Nanobody substitutions against a PqqD family protein

The target is a PqqD family protein from Pseudomonadota, possibly a single domain of it: MQYRPNEPDVVSEILDGEAVVIHLQSGTYYSLRDAALDVWQGLAAGWTADDIAACLADDAGVARESVAEPVADFVAQLVAEELVVPYATAGRDAARPFAPRGVFAAPQLQKFTDMQEMLLIDPIHEVTEAGWPIKNPKAE

The starting nanobody, numbered sequentially rather than by an antibody scheme: QVQLVESGGGLVRTGGSLRLSCAASGSIPGRYLMKWYRQAPGLQREWIATITAKGVVLYASSVEGRFTGSRENEETVYLYLNNLEPEDTAVYYCEVMLFGSNESYWGQGTQVTVSS

Predicted complex (target, then binder):
């Protein structure tokens, strides 16, 4: 089964190693970095979760089995948030849609109710807004 | 507190089929995924399938095409095991995994034994 971004209801823009994804119907914002960004780009290029997982595992030099489940769980979360939809017709770009990272960590879906909350949270560190400097879009 | 109960395991011959079920009871806090795993004696637990609230299923490559997951309702999922082989002998577990926190609740497991 293939999945693709839920356009036009979902829009995204990639900047500085992060996809900012917006669901226009719910008004919800999402931040995707690292493996989450790679999976997002892979799905947008028509790659299956299995193909993406295999590619990420090869890049990191780890067993495919250790990557397949976290990737599948992340895709399931994207589906549940209506950020991606089933794509009935097979077809994909042959060229890989993301650069090798050399490491793998489970992709994370970081959700915000508005843009101000998103800017207050450091996407690299899953800490509270109260005491942690964010990786600040303003600094870039 | 969330309780998970798997059932439908048993003894079956090679080539046979079984339907496993997992029923959740109690209040599940927030949004969640339901997942199937198995663990054969002396092996690490193996992920089998992840099932969304809307019944979308993602499978491990090792079982795709032979096993089918489905969701009956918010609290109950199935795993259909087809064309069973002795290598499928394991305890099969259900997990509820919460979004965001990745906190988990586990069932006790149900034994599947496939004879030659």
């Amino acid at each position: 089964m293939q999945y693709r971004p839920n356009e036009p209801d979902v829009v995204s823009e990639i900047l500085d190693g992060e996809a900012v994804v917006i669901h226009l119907q719910s008004g919800t914002y999402y931040s995707l970095r690292d493996a989450a960004l790679d999976v997002w780009q892979g799905l947008a290029a028509g790659w299956t979760a299995d193909d993406i997982a295999a590619c990420l595992a090869d890049d990191a030099g780890v067993a495919r089995e250790s990557v397949a489940e976290p990737v599948a769980d992340f895709v399931a979360q994207l589906v549940a948030e209506e950020l991606v939809v089933p794509y009935a017709t097979a077809g994909r770009d042959a060229a890989r849609p993301f650069a090798p990272r050399g490491v793998f960590a489970a992709p994370q879906l970081q959700k915000f109710t508005d843009m101000q909350e998103m800017l207050l949270i450091d996407p690299i560190h899953e800490v509270t807004e109260a005491g942690w400097p964010i990786k600040n879009p303003k600094a870039e | 507190q969330v309780q998970l109960v798997e059932s439908g395991g048993g003894l079956v011959r090679t080539g046979g089929s079984l339907r496993l079920s997992c029923a959740a009871s109690g209040s599940i806090p927030g949004r969640y995924l339901m997942k199937w795993y198995r663990q054969a004696p002396g092996l690490q637990r193996e992920w089998i399938a992840t099932i969304t609230a809307k019944g979308v299923v993602l499978y491990a490559s090792s079982v795709e095409g032979r096993f089918t997951g489905s969701r009956e309702n918010e609290e109950t999922v199935y795993l259909y095991l087809n064309n069973l082989e002795p290598e499928d002998t394991a305890v099969y577990y259900c997990e509820v995994m919460l979004f965001g926190s990745n906190e988990s609740y586990w069932g006790q497991g149900t034994q599947v034994t496939v004879s030659s």

All structures and binding effects described here are predicted by computation, not measured.

1. What does Y59N+F99W do to the starting design, our first incumbent? The binder's Y59, in CDR2, grazes target D50, while its F99, in CDR3, rests against target Q77 and A80. Result: The pair is predicted to be harmless but no real gain, so the incumbent stays. N59 has no consistent contact. W99 keeps target Q77 and trades A80 for E81 and L109, and binder R31 stops packing against A80. The contacts gained and lost may simply cancel.

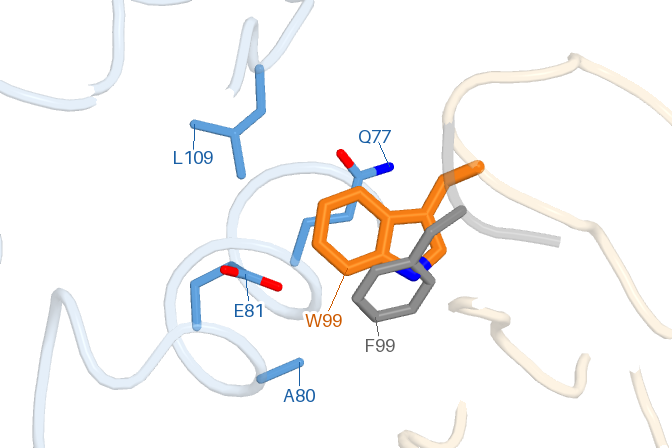
F99W near target Q77, A80, E81 and L109, with the old side chain gray, the new one orange and target residues blue. In every panel, a dashed line is a polar contact in that particular model; a bond that most other predictions lack is treated as absent in the text.

2. How does T52F fare? The small threonine in the binder's CDR2 lies against A76, on a target helix. Result: This substitution is expected to hurt and is dropped. The variant cannot be placed reliably on the target, so its contacts are unknown. A phenyl ring may need more room than this spot allows.

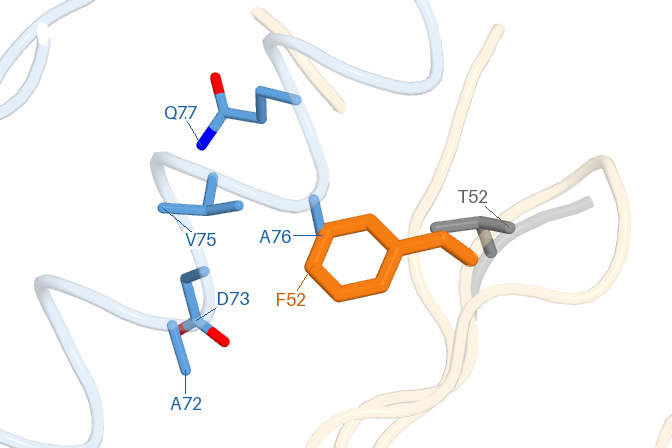
T52F laid onto the incumbent's pose, near target A72, D73, V75, A76 and Q77.

3. What happens with M97W? This flexible methionine in the binder's CDR3 leans on target D73. Result: The substitution is predicted to be very helpful, and the variant becomes the incumbent. W97 meets both D73 and Q77 on the target, while binder L33 gives up its contact with D73. The broad, rigid indole probably covers this part of the helix better than a thin chain can.

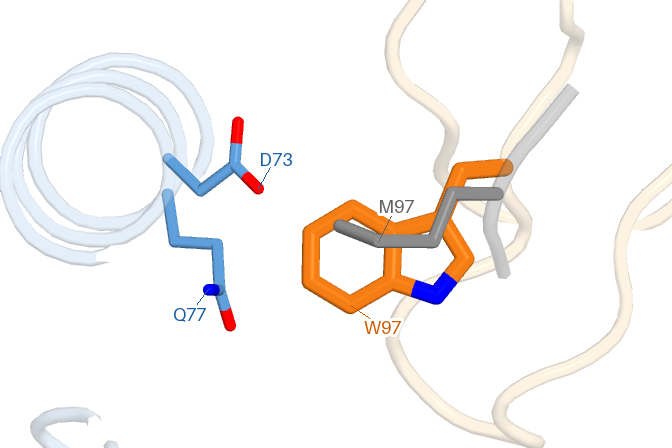
M97W beside target D73 and Q77.

4. What about W97Y, which exchanges one aromatic for another? The binder's W97 currently lies across target D73 and Q77. Result: Tyrosine is predicted to be harmful, and W97 stays. Y97 only brushes Q77, and binder L33 returns to D73. Being aromatic is apparently not enough; the size and shape of tryptophan's fused rings seem to matter.

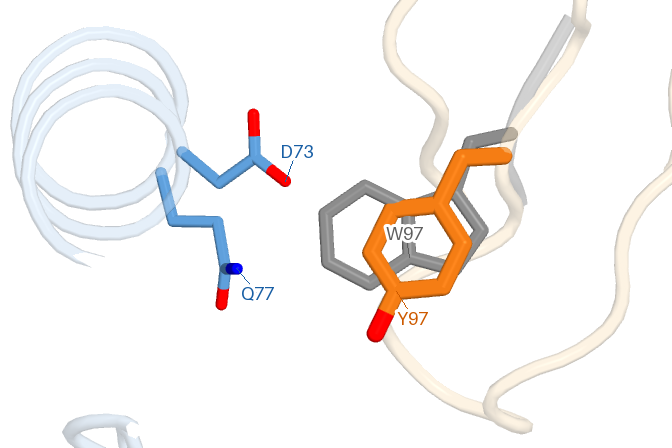
W97Y beside target D73 and Q77.

5. What is the effect of R31N+W97L? In the binder's CDR1, R31 hydrogen-bonds to the backbone of target A80 and forms a salt bridge with E81, though it also sits near the like-charged K111. Binder W97 covers target D73 and Q77. Result: Together they are expected to hurt badly, and neither is kept. N31 hardly reaches E81, L97 hardly reaches D73, and binder L33 regains D73. Losing the arginine's polar bonds and losing the indole's surface could both contribute.

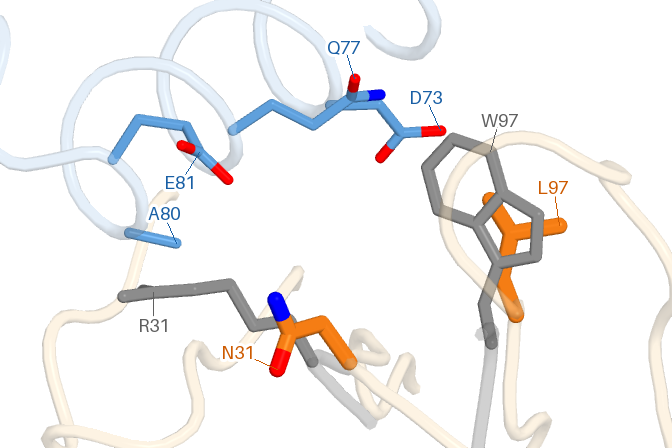
R31N+W97L with target D73, Q77, A80 and E81.

6. Where does L33S lead? This leucine in the binder's CDR1 sits against target A76. Result: The variant is predicted to be very harmful and is set aside. S33 makes only faint contact with A76. Binder T50 loses its hydrogen bond to target D73, binder K35 its packing there, and binder K54 its salt bridge to target E82. New contacts, from binder K54 to target V79 and binder F99 to target A76, do not compensate. Hydrophobic bulk at 33 likely steadies the surrounding interface.

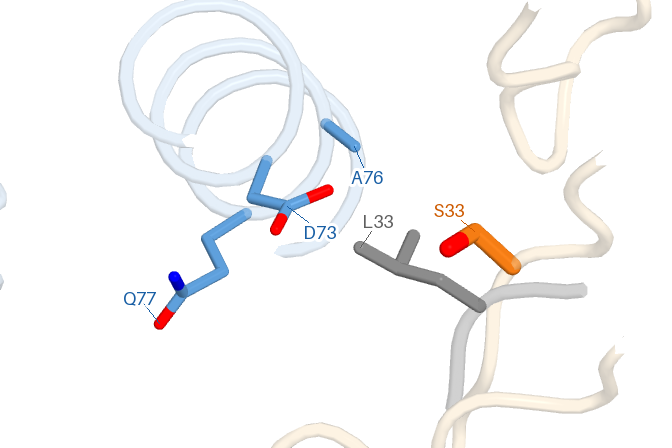
L33S with target D73, A76 and Q77.

7. What follows from reversing a charge with K54E? The lysine, in the binder's CDR2, forms a salt bridge with target E82. Result: The reversal is expected to help, and E54 joins W97 in the incumbent. The salt bridge is gone, and E54 merely skims target A80. These contacts do not explain the gain, though they caution against assuming that every modelled salt bridge is worth keeping.

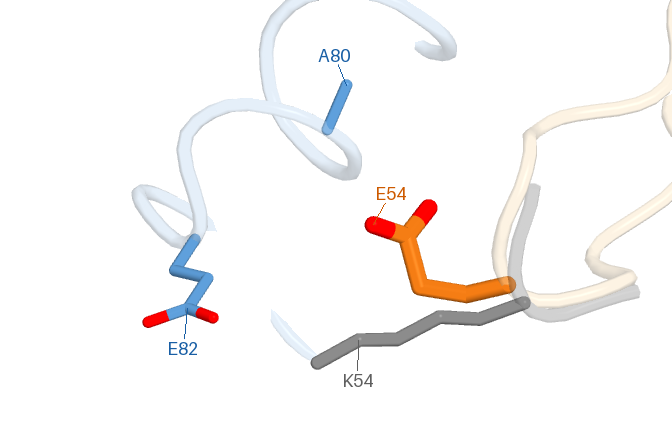
K54E near target A80 and E82.

8. How does the interface respond to L58F? The binder's L58, in CDR2, nestles among target A72, V75 and A76, a nonpolar patch on the helix. Result: Phenylalanine is predicted to be harmful, so leucine remains. F58 keeps those partners and also reaches target Y3 and A49. Touching more residues does not ensure a better fit, and the flat ring may suit this patch less well than a branched aliphatic chain.

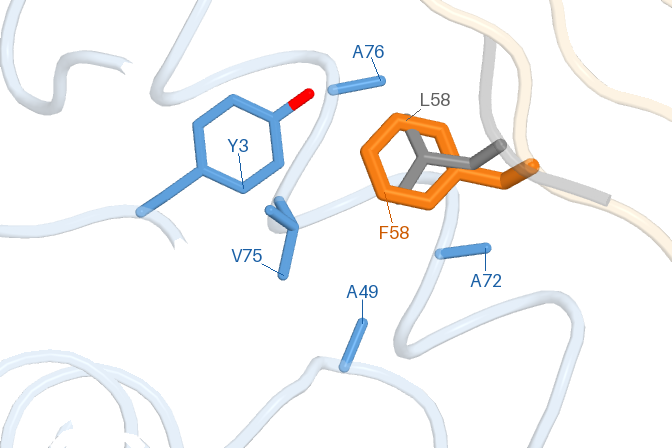
L58F among target Y3, A49, A72, V75 and A76.

9. What does L33F+F99Y bring? Binder L33 contacts target A76, and binder F99 contacts target Q77 and A80. Result: The combination is predicted to be helpful, and both substitutions enter the incumbent. F33 spreads over A76, Q77 and A80, while Y99 holds only Q77. Binder K35 no longer packs against target D73, nor binder W97 against Q77. Wider coverage of the helix by F33 is a plausible cause, but neither substitution is tested alone.

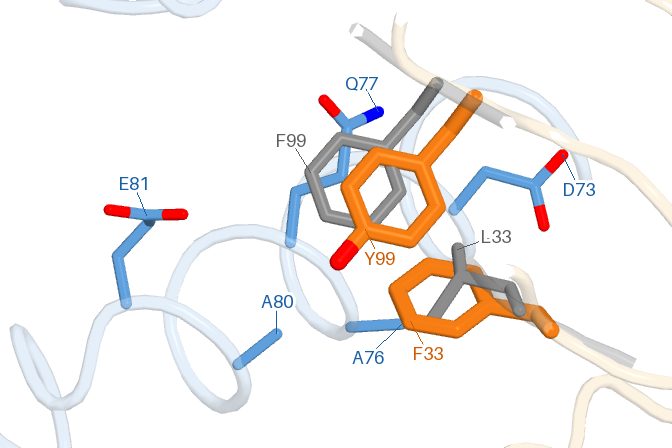
L33F+F99Y with target D73, A76, Q77, A80 and E81.

10. What comes of F33S? The binder's F33 now spans target A76, Q77 and A80. Result: Serine is expected to hurt severely, and F33 is retained. No dependable binding arrangement emerges. As in variant 6, a small polar side chain probably leaves the target's alanines without a hydrophobic partner.

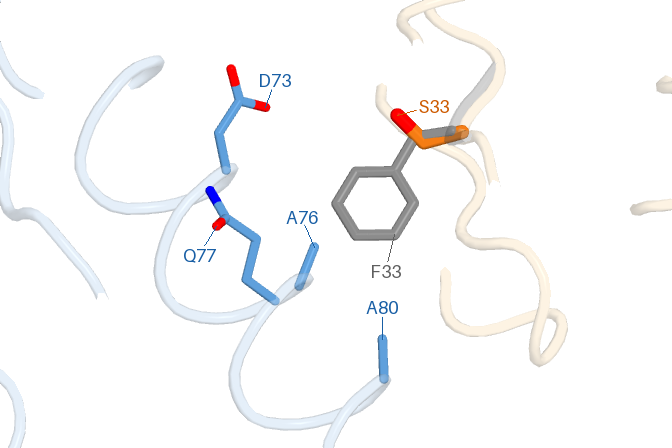
F33S laid onto the incumbent's pose, near target D73, A76, Q77 and A80.

11. How does T50L+L58R play out in CDR2? Binder T50 hydrogen-bonds to target D73, and binder L58 occupies the patch of target A72, V75 and A76. Result: This pair is predicted to be very harmful and is discarded. The nanobody docks differently, with L50 against target L15. Binder R58 forms a salt bridge with target E18 and a hydrogen bond with target S31, close to the like-charged target R33. Removing a hydroxyl and putting a charge on a nonpolar patch could each undermine the original site.

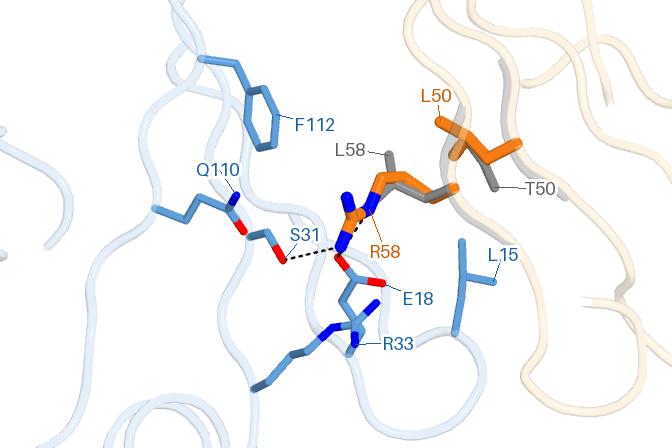
T50L+L58R near target L15, E18, S31 and R33, with the old binder laid onto the variant's pose.

12. What does Y59M do? In the incumbent, this CDR2 tyrosine has no lasting contact with the target. Result: Methionine is predicted to be harmless, without a clear benefit, and Y59 stays. M59 just grazes target D50. Taken with variant 1, this suggests that position 59 lies at the margin and contributes little.

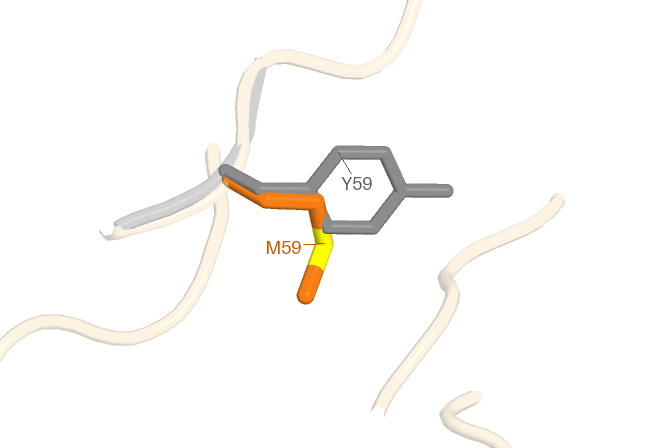
Y59M, with no target residue close enough to be drawn.

13. What about L58Q? Glutamine is a polar residue of roughly the size of the binder's leucine, which contacts target A72, V75 and A76. Result: The substitution is expected to hurt greatly and is not carried forward. Q58 retains only A72, and binder V56 loses its hold on target Y3 and V79. The amide likely makes a poor partner for nonpolar side chains, loosening the neighbouring contacts too.

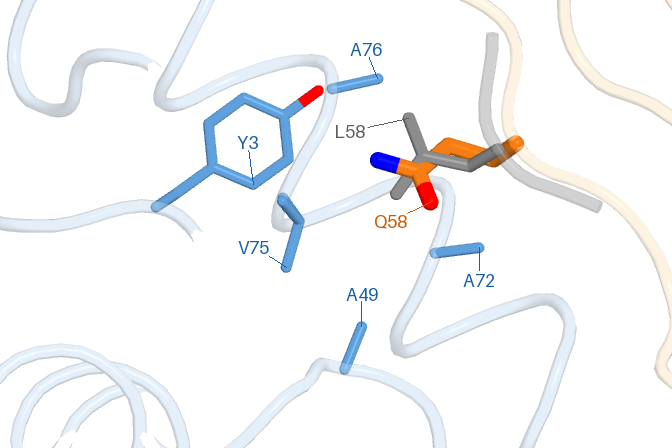
L58Q among target Y3, A49, A72, V75 and A76.

14. What happens when L58E introduces a negative charge? The binder leucine it replaces lies on target A72, V75 and A76. Result: Glutamate is predicted to be very harmful, leaving the incumbent in place. The variant's position on the target is uncertain. Burying a carboxylate against a nonpolar patch would strip away its water and offer no compensating charge, which may explain the loss.

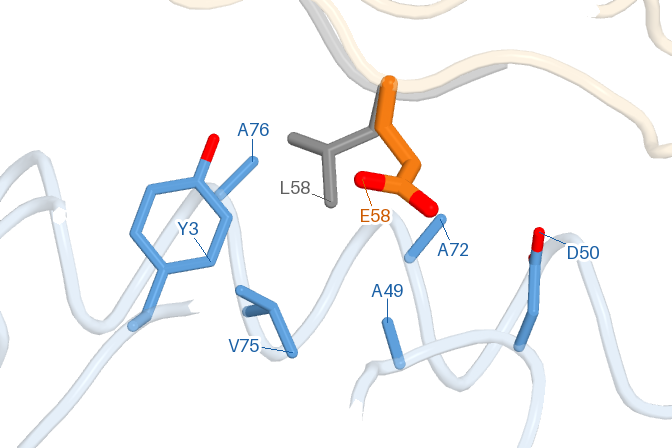
L58E laid onto the incumbent's pose, near target Y3, A49, D50, A72, V75 and A76.

15. How does K35L+T52P fare? The binder's K35, in CDR1, lies against target E69 and forms salt bridges with E69 and D73. Binder T52 touches target A76. Result: The pair is expected to hurt badly and is rejected. The model offers no trustworthy arrangement of the complex. Leucine cannot pair with the acidic residues, and proline may distort CDR2, but their effects cannot be separated here.

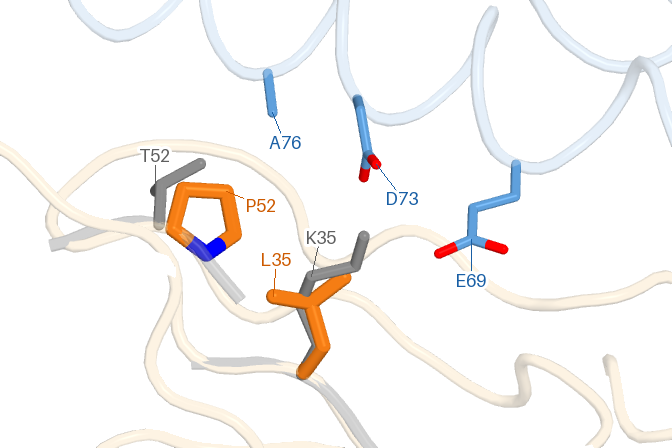
K35L+T52P laid onto the incumbent's pose, near target E69, D73 and A76.

16. What is the effect of T52G+Y99R? Binder T52 rests on target A76, and binder Y99 on target Q77. Result: These substitutions are predicted to be very harmful together, so the incumbent stands. The nanobody shifts, G52 keeps no stable contact, and R99 only skims target Q77, A80 and E81. Binder R31 also loses its hydrogen bond to the A80 backbone. Either the missing side chain at 52 or the missing ring at 99 might unsettle the fit.

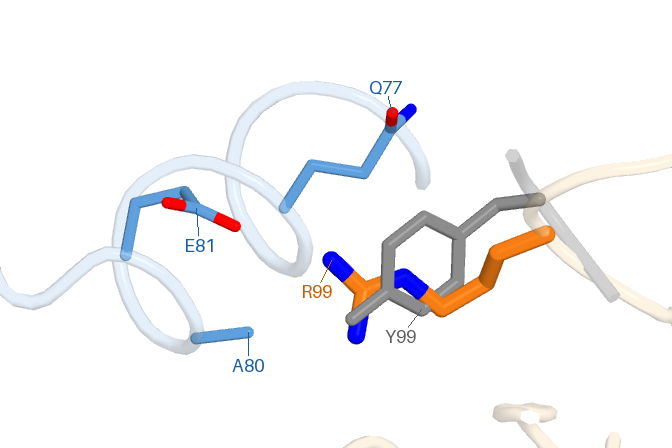
Y99R near target Q77, A80 and E81.

17. What does the shorter acidic side chain of L58D do? Again, the binder's L58 starts out against target A72, V75 and A76. Result: Aspartate is expected to hurt severely, and L58 stays. As with glutamate, the complex cannot be modelled with assurance. Both acids fare poorly, as does neutral glutamine, so the trouble is probably polarity in general.

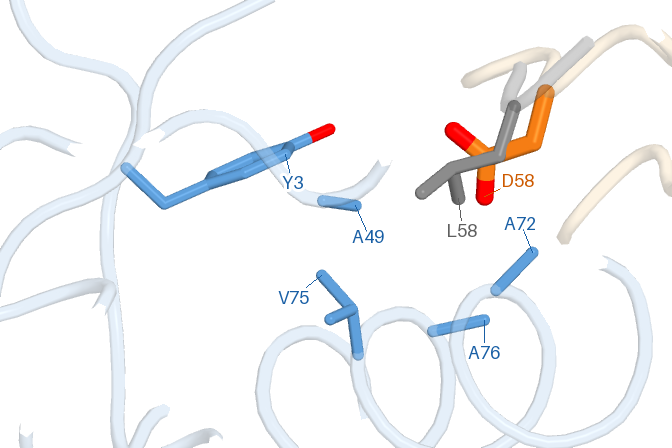
L58D near target Y3, A49, A72, V75 and A76.

18. Where does F33P+Y99F lead? Binder F33 covers target A76, Q77 and A80, and binder Y99 meets target Q77. Result: The variant is predicted to be very harmful and is dropped. P33 keeps only A76, while F99 contacts Q77 and A80. Binder R31 moves away from target K111 and swaps its salt bridge from E81 to E82, and binder T50 loses its hydrogen bond to target D73. Binder E54 gains target V79 and binder W97 regains Q77. Proline is the likelier cause, since earlier incumbents carry F99, although this variant does not isolate it.

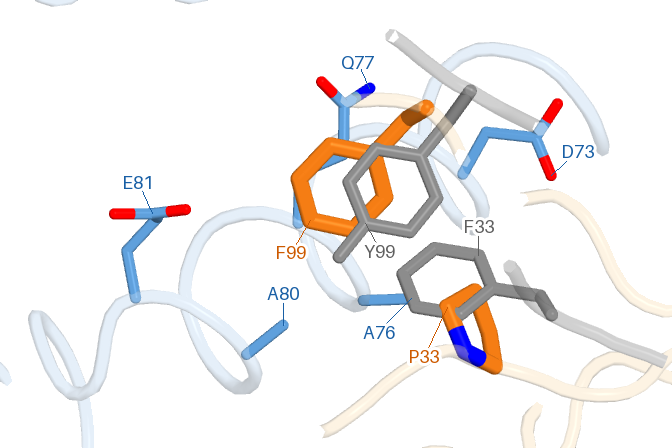
F33P+Y99F with target D73, A76, Q77, A80 and E81.

The best design overall is variant 9, which carries L33F+K54E+M97W+F99Y. It has a confidently modelled interface and is predicted to bind far better than the starting nanobody.

Its sequence: QVQLVESGGGLVRTGGSLRLSCAASGSIPGRYFMKWYRQAPGLQREWIATITAEGVVLYASSVEGRFTGSRENEETVYLYLNNLEPEDTAVYYCEVWLYGSNESYWGQGTQVTVSS

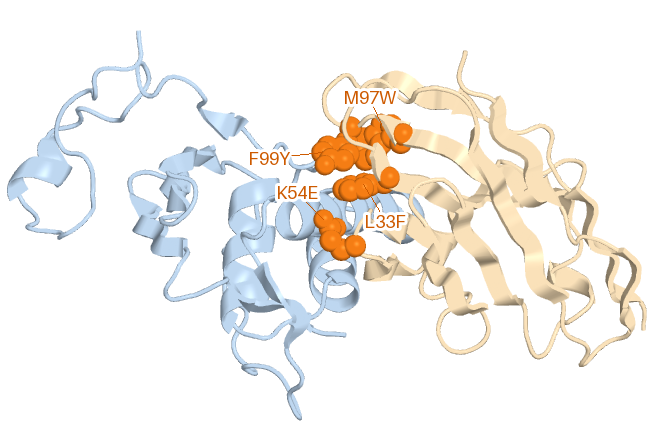
The final complex, with the target pale blue, the binder pale orange and side chains that differ from the start shown as orange spheres.

What does this target want from a binder? The predictions favor close nonpolar coverage of its helical surface from A68 to E81, supported by polar partners for its acidic residues. On the binder, that means leucine at 58 for target A72, V75 and A76, a substantial hydrophobic residue at 33 for A76 and its neighbours, and tryptophan at 97 against D73. A compact threonine at 52 and an aromatic at 99 accompany them. Binder V56, against target Y3 and V79, and framework W47, against target A68, E69 and A72, extend the contact but are never varied.

The favored designs also keep binder K35 paired with target E69 and D73, framework Y37 bonded to E69, T50 bonded to D73, and R31 engaging A80 and E81. Support for these is less direct, because none is changed alone. Glutamate is preferred to lysine at binder position 54, for no evident structural reason, and position 59 appears tolerant.

The predictions argue against polar, charged or phenylalanine side chains at binder position 58, serine and probably proline at 33, phenylalanine at 52, and giving up the tryptophan at 97. Throughout, they favor a side chain whose shape and polarity match its patch of the target over one that simply touches more residues.